# Swapping side chains in an antibody Fv against a Paenibacillus HTH protein

The target was an HTH araC/xylS-type domain-containing protein from Paenibacillus.

Target sequence: MNYSPNYLTKVFRKETGVNFSDYLSEYRMNMAKQWLLETDMKIFEIAEKLKYNTPANFIRYFRKLGGTTPGQYRDSFLKK

Starting Fv, numbered sequentially along each chain: VH: EVQLQQSGPELVKPGASVKISCKASGYTFRVRYINWMKQSPEKSLEWIGEISPRSGRTTDNQKFKAKATLTVDKSSSTAYMQLKSLTSEDSAVYYCARSEAFYWGQGTSVTVSS VL: DIVLTQSPASLAVSLGQRATISCRASESGTSAGNKINQWYQQKPGQPPKVLIYATDILNSGVPARFSGSGSGTDFSLNIHPVEEDDIAMYFCQQSSKNFATFGGGTKLEIK

This is the structural model for those sequences.
């Protein structure tokens, strides 16, 4: 049975209480933050694993949502 | 603040080896690759390679694979580059830089003369 | 292997005018989107300093008269208005997951 993207988005929102786009954005941000703090993954690798079109798009998106670049985020939390 | 402090200038004879140090401070050493660059007089920068401080794994520019060996000492937060079989073509300023290359060491001048 | 061709090699610009430096990567179309482009300024006796990160993101503390643009294989650094403090060498860099390369550099002078 084939479902349209719009149908799946509506089902996801009804079942989870959030829309799919917001869920995906939050998931990607949380995973990115985790990998930045816990691993030595390069920005390229994180962007690729999270299915961003380019590393630059990942950097811009991360800054837009989190207020810092991925590199700045990694530095501010790992000062010690 | 983030700092990368390199060892001092080297004046050496052809055929010798040198080991340049790059001591990192002000951040968590294990989460950022250290890159090495060569800058010859009147020439562009060349990327030599990089090393993961966490695993010691390297990725090398094939051009420098036989010339340079990259290592780290986690306990002292120091990266090293050894240059061997030196010739006059190896005379240059060598830089270490943290990944994304926002923070560079001050450079280490290597002069190979007879 | 990727080659970055930076042009011009030397550029003389009047104070207050615009300087434009170009950086072109040799063809590797399948990997063009998987690279990060950066621009550096280097003054004599100093290491390079990052101006532009990820094509067009201005580094902290860099004046807004510097800007970057580009996509694919073609990238540009723009300086407007040019000031005396901008006399320096400028380099583009491209990095991928497993390689980094630099352009040949551009010497900026004031006419």
């Amino acid at each position: 049975m084939n479902y349209s993207p719009n149908y799946l988005t509506k089902v996801f929102r009804k079942e989870t209480g959030v829309n799919f786009s917001d869920y995906l954005s939050e998931y990607r941000m949380n995973m990115a933050k985790q990998w930045l703090l816990e691993t030595d993954m390069k920005i390229f690798e994180i962007a690729e694993k999270l299915k961003y079109n380019t590393p630059a798009n990942f950097i811009r998106y991360f800054r837009k949502l989190g207020g810092t670049t991925p590199g700045q985020y990694r530095d501010s939390f790992l000062k010690k | 603040e983030v700092q990368l402090q390199q060892s001092g200038p080297e004046l050496v004879k052809p055929g010798a080896s040198v080991k340049i140090s790059c001591k990192a401070s002000g951040y968590t050493f294990r989460v950022r690759y250290i890159n090495w660059m060569k800058q010859s007089p009147e020439k562009s920068l060349e990327w030599i390679g990089e090393i993961s401080p966490r695993s010691g794994r390297t990725t090398d520019n094939q051009k420098f694979k036989a010339k340079a060996t990259l290592t780290v000492d986690k306990s002292s937060s120091t990266a090293y580059m050894q240059l061997k079989s030196l010739t006059s073509e190896d005379s240059a300023v060598y830089y270490c830089a943290r990944s994304e290359a926002f923070y560079w060491g001050q450079g280490t001048s290597v002069t190979v003369s007879s | 292997d990727i080659v970055l061709t930076q042009s011009p090699a030397s550029l003389a610009v009047s104070l207050g005018q615009r300087a434009t430096i170009s950086c072109r990567a040799s063809e590797s179309g399948t990997s063009a989107g998987n690279k990060i482009n950066q621009w550096y300024q280097q003054k004599p006796g100093q290491p390079p300093k990052v101006l532009i990160y990820a094509t067009d993101i201005l580094n902290s503390g860099v004046p807004a008269r510097f800007s970057g643009s580009g996509s694919g294989t073609d990238f540009s650094l723009n300086i407007h208005p040019v000031e005396e403090d901008d006399i320096a060498m400028y380099f583009c860099q491209q990095s991928s997951k497993n390689f980094a390369t630099f352009g040949g550099g551009t010497k900026l002078e004031i006419k």

All structures and changes in binding described here were predicted, not measured.

## VH T28→M

The first design carried VH T28→M in CDR-H1, and its predicted grip on the target stayed about the same. Threonine had rested against target L78 and hydrogen-bonded to its backbone. Methionine, which has no hydroxyl, leaned on target F77 instead, while VH Y27 picked up L78. The new packing may have offset the lost bond. The starting design remained the running best.

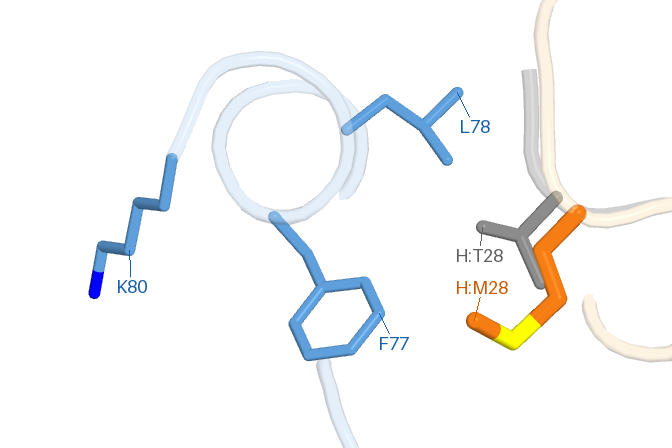
VH T28→M near target F77, L78 and K80, with the old side chain in gray, the new one in orange and target residues in blue. Dashes in these pictures mark polar contacts in a single prediction; the text goes by what most predictions agree on, which may be fewer bonds.

## VH R54→T

Under VH R54→T, the modelled interface became weaker. This CDR-H2 arginine had lain against target D40, and with threonine the Fv could not be placed reliably. A long, positive side chain probably suited that acidic loop better than a short, neutral one. The swap was dropped.

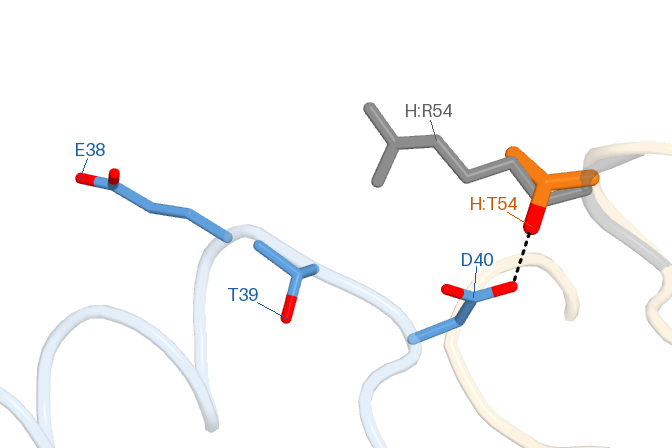
VH R54→T beside target E38, T39 and D40.

## VH R32→S and S55→N

After VH R32→S and S55→N, the predicted interface was less stable. In CDR-H1, R32 had formed a salt bridge with target D75, hydrogen-bonded to the backbone of target G71 and pressed against target R74 despite their shared charge. Serine kept none of this. Position 55, in CDR-H2, made no lasting contact in either form.

New packing appeared elsewhere, with VH Y27 on target L78 and VL I36 and A54 on target I59, but apparently did not compensate. Losing the arginine seemed the likelier cause, though the swaps were not tested separately. Neither was kept.

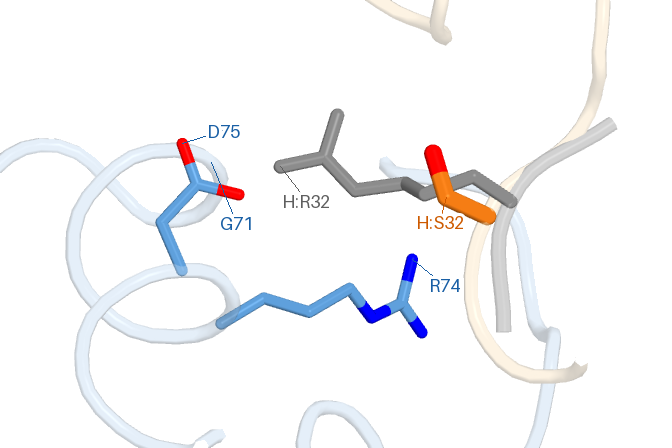
VH R32→S with target G71, R74 and D75.

## VH S52→H and VL K97→N

Against the running best, the design with VH S52→H and VL K97→N was predicted to bind more weakly. S52, in CDR-H2, had hydrogen-bonded to target D40. K97, in CDR-L3, had made a salt bridge with target E48, touched target E45 and bonded through its own backbone to target K42.

No dependable binding arrangement emerged. Histidine may have crowded the serine's spot, and asparagine could not supply lysine's charge, but the blame could not be divided. Both were discarded.

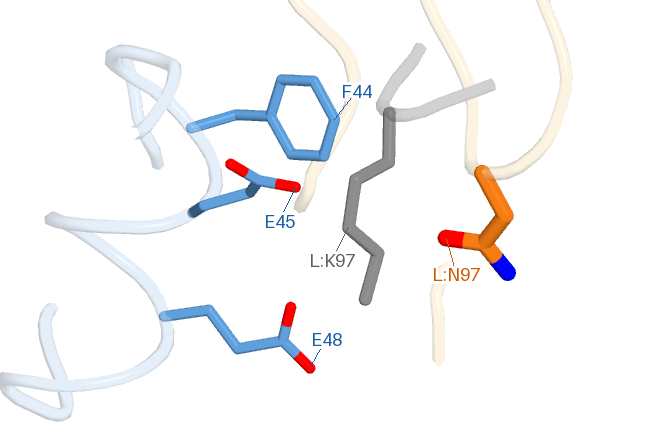
VL K97→N with target F44, E45 and E48.

## VH T28→F

The swap VH T28→F left the computed grip roughly as it was. Phenylalanine kept the contact with target L78 but gave up the hydrogen bond to its backbone. Together with the methionine result, this suggested that the bond was dispensable when a hydrophobic side chain could settle nearby. Threonine stayed.

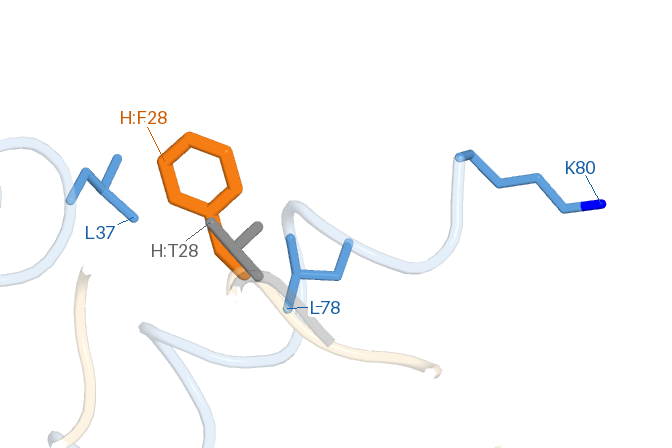
VH T28→F near target L37, L78 and K80.

## VH V31→E

With VH V31→E, the predicted interface became far weaker. This CDR-H1 valine had made a hydrophobic contact with target L78, and the glutamate design gave no trustworthy pose to inspect. A negative charge may have been unwelcome near target D40 and the surrounding backbone carbonyls. The swap was rejected.

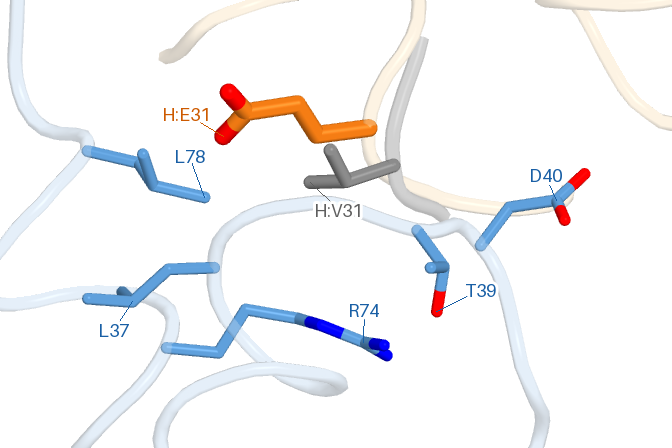
VH V31→E laid onto the earlier design's pose, among target L37, T39, D40, R74 and L78.

## VL D56→E

The modelled interface after VL D56→E was more stable. Aspartate at this CDR-L2 position already had a salt bridge with target R60. Glutamate preserved it and also nestled against target A56 and R60, while neighbouring VL I57 gained contact with target A56. The extra methylene probably added packing without sacrificing the charge pair. This design became the running best.

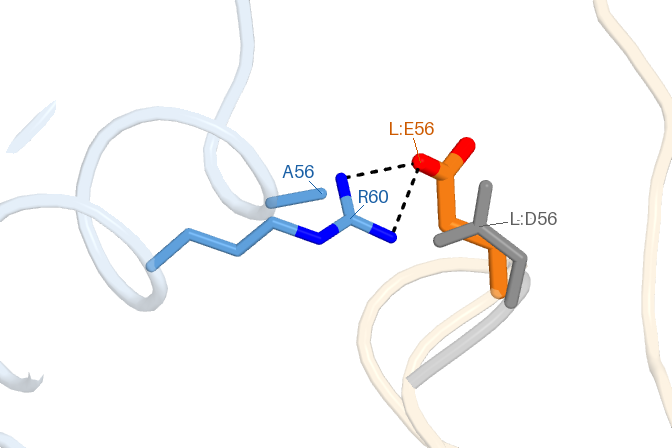
VL D56→E with target A56 and R60, the old binder laid onto the new pose.

## VH R32→L

The VH R32→L design and the running best were predicted to bind about equally well. Leucine lost arginine's bonds to target G71 and D75 but sat against target R74 and L78. Nearby, VH V2, G26 and Y27 gained contacts with target K79, K80 and L78 respectively, while VH V31 let go of target R74 and VH Y33 of target K42.

Unlike serine, leucine had the bulk to reach target R74, and it brought no like charge, which may explain the even trade. It was not carried forward.

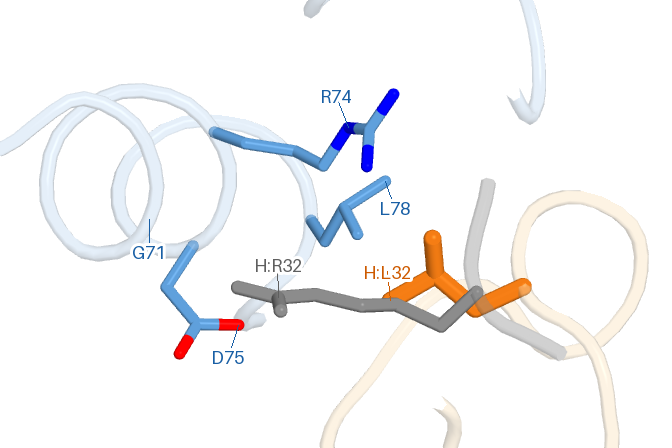
VH R32→L with target G71, R74, D75 and L78.

## VH A101→E

The binder next took VH A101→E, and its predicted grip tightened. The CDR-H3 alanine had made no consistent contact, whereas glutamate reached target G71. Its length may have closed a gap, although that contact only partly explained the gain. The swap joined VL D56→E in the running best.

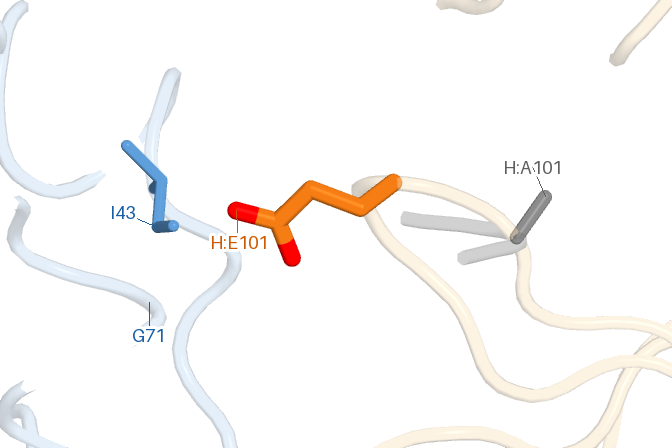
VH A101→E with target I43 and G71, the old binder laid onto the new pose.

## VH E100→R

Under VH E100→R, the computed interface became much weaker. In the running best, this CDR-H3 glutamate lay against target K42 and I43, hydrogen-bonded to the I43 backbone and formed a salt bridge with target R74. Arginine instead put a positive charge near R74 and touched target L78, with the Fv in a different pose. Turning attraction into repulsion probably dislodged an anchor, and glutamate was retained.

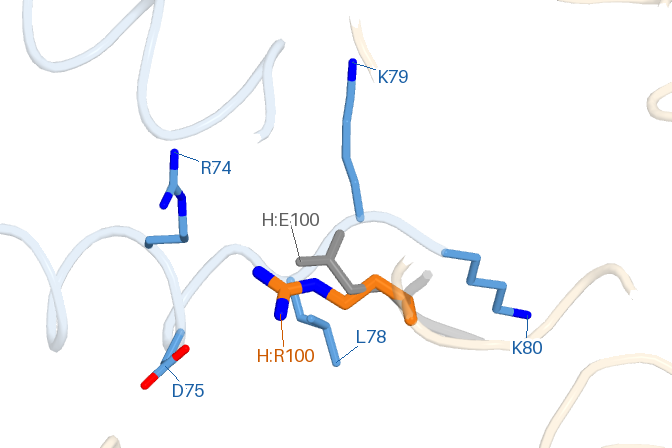
VH E100→R with target R74, D75 and L78, the old binder laid onto the new pose.

## VH V31→N and E50→W

After VH V31→N and E50→W, the interface was predicted to be far less stable. By this stage V31 rested on target R74 and bonded to it through its own backbone, while E50, in CDR-H2, formed a salt bridge with target K42. The altered Fv found no convincing placement. Replacing that acid with a bulky, neutral ring was a plausible cause, but asparagine could also have contributed. Both swaps were dropped.

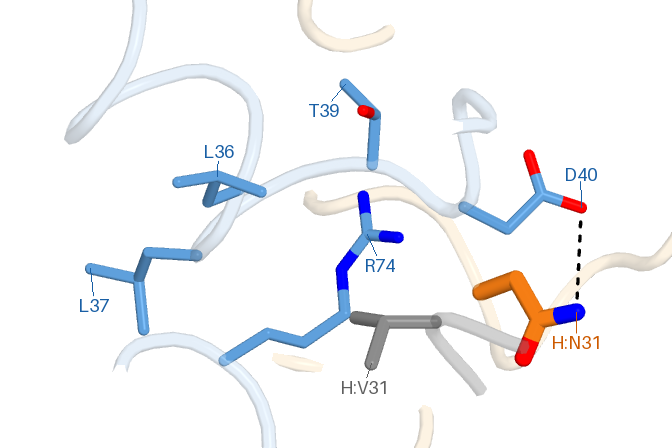
VH V31→N among target L36, L37, T39, D40 and R74.

## VH V31→R and Y33→H

Compared with the running best, the design with VH V31→R and Y33→H was predicted to bind more tightly. Where valine had engaged only target R74, arginine lay along target L37 and R74 and hydrogen-bonded to the backbones of both, and of target F77. Histidine, also in CDR-H1, kept tyrosine's packing against target D40 and K42 and added a bond to the D40 backbone. VH T28 gained a bond to the backbone of target K79.

Arginine can donate hydrogen bonds to several carbonyls at once, whereas glutamate's carboxylate cannot and asparagine has less reach. That fitted the results at position 31, but neither swap could be credited alone. Both entered the running best.

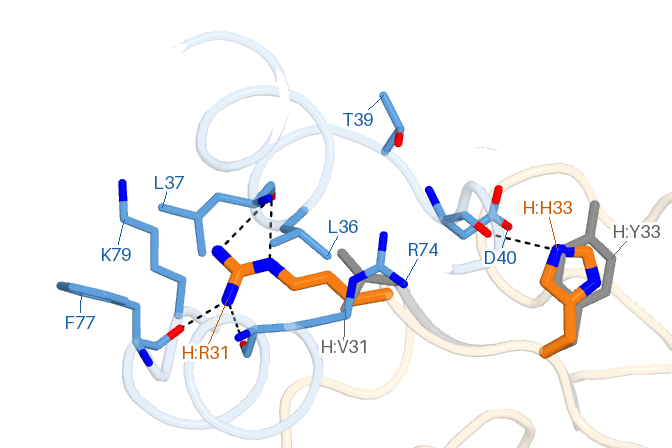
VH V31→R and Y33→H with target L37, D40, R74, F77 and K79.

## VH E50→N

Altering the binder with VH E50→N greatly loosened its predicted grip. The salt bridge to target K42 vanished, the pose changed, and asparagine merely grazed target E38. As in the tryptophan design, the acid was gone, but here the swap came alone, strengthening the inference that this charge helped position the Fv. Glutamate stayed.

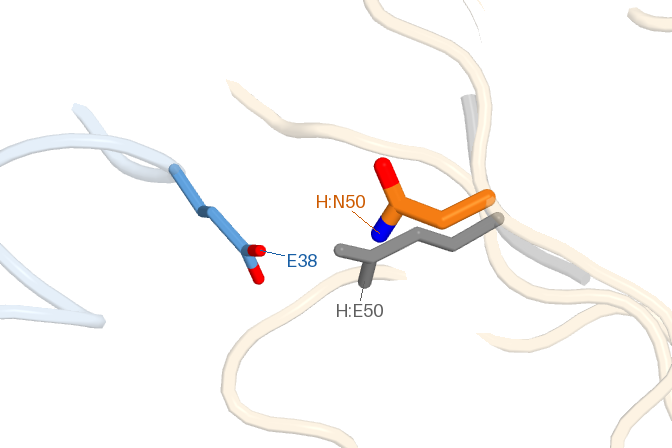
VH E50→N with target E38, the old binder laid onto the new pose.

## VH S99→D

With VH S99→D, the modelled interface became neither clearly stronger nor weaker. The CDR-H3 serine had no persistent contact, and aspartate only brushed target K42. The charges were complementary, but the contact was probably too glancing to matter. The swap was left out.

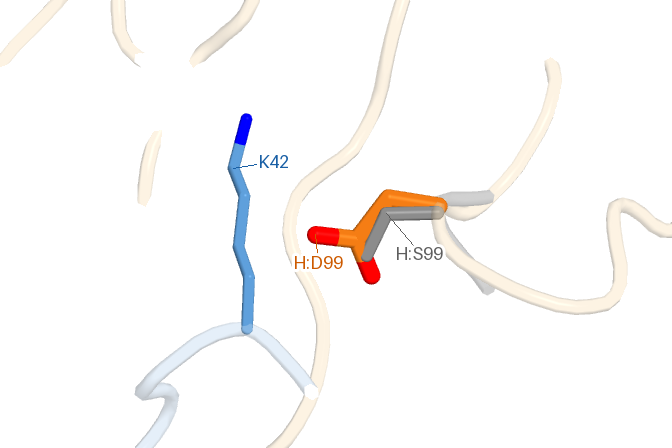
VH S99→D with target K42.

## VL G33→S

The predicted interface after VL G33→S was about as stable as before. Neither glycine nor serine at this CDR-L1 position held on to the target. VL K97 gained a contact with target F44, with no evident benefit, and the running best was unchanged.

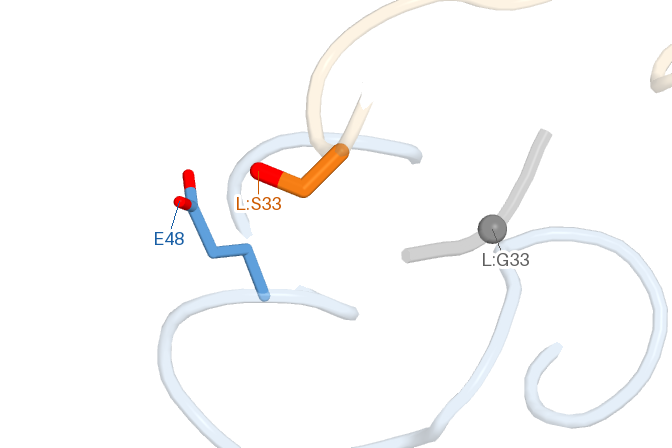
VL G33→S with target E48, the old binder laid onto the new pose.

## VL G29→T and T30→E

Set beside the running best, the design with VL G29→T and T30→E was expected to bind about the same. Neither CDR-L1 position engaged the target before or after, which probably explained why the added bulk and charge made little difference. Neither swap was kept.

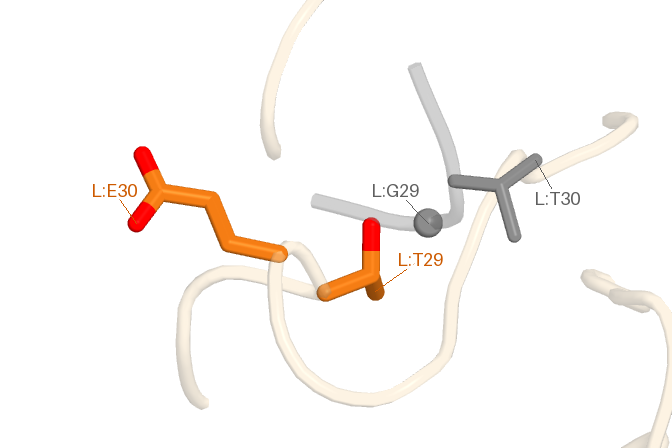
VL G29→T and T30→E, the old binder laid onto the new pose, with no target residue close enough to draw.

## The design with VH V31→R, Y33→H, A101→E and VL D56→E

The overall best design combined VH V31→R, Y33→H and A101→E with VL D56→E. It was predicted to bind far better than the start, though confidence in its modelled interface was only moderate.

Final sequences: VH: EVQLQQSGPELVKPGASVKISCKASGYTFRRRHINWMKQSPEKSLEWIGEISPRSGRTTDNQKFKAKATLTVDKSSSTAYMQLKSLTSEDSAVYYCARSEEFYWGQGTSVTVSS VL: DIVLTQSPASLAVSLGQRATISCRASESGTSAGNKINQWYQQKPGQPPKVLIYATEILNSGVPARFSGSGSGTDFSLNIHPVEEDDIAMYFCQQSSKNFATFGGGTKLEIK

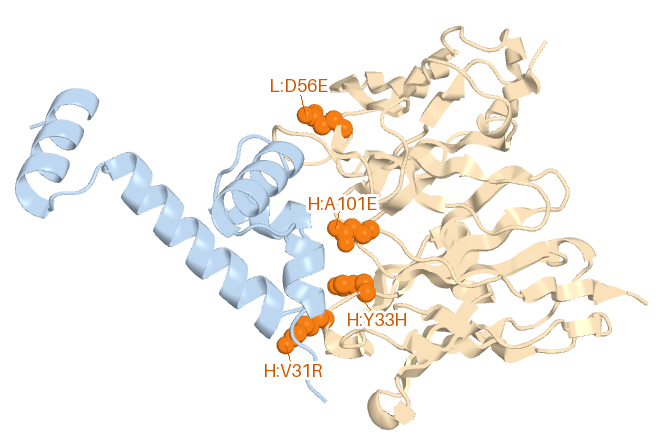
The whole final complex, with the target in pale blue, the binder in pale orange and side chains that differ from the start as orange spheres.

## What this target wanted from a binder

The predictions favored acids facing the target's basic residues: VH E50 at target K42, VH E100 at target R74 and VL E56 at target R60, where glutamate outdid aspartate. Glutamate also beat alanine at VH 101, where it hydrogen-bonded to target T69 in the final model despite lying near target D75.

Around the target's acidic loop and nearby backbone, they favored hydrogen-bond donors: VH R31 and H33 as a pair, and VH R54 beside target D40. VH 32 seemed to need enough bulk to reach target R74, with arginine or leucine both serving. Other contacts persisted without being tested alone: VH S52 with target D40, VH R98 with target D75, VL I36 against target F44, and VL Y53 and I57 against target I59.

The predictions argued against removing the charge at VH 50, reversing it at VH 100, putting glutamate at VH 31 or shortening VH 54 to threonine. The swaps tried at VH 28 and 99 and at VL 29, 30 and 33 were tolerated but brought no predicted gain.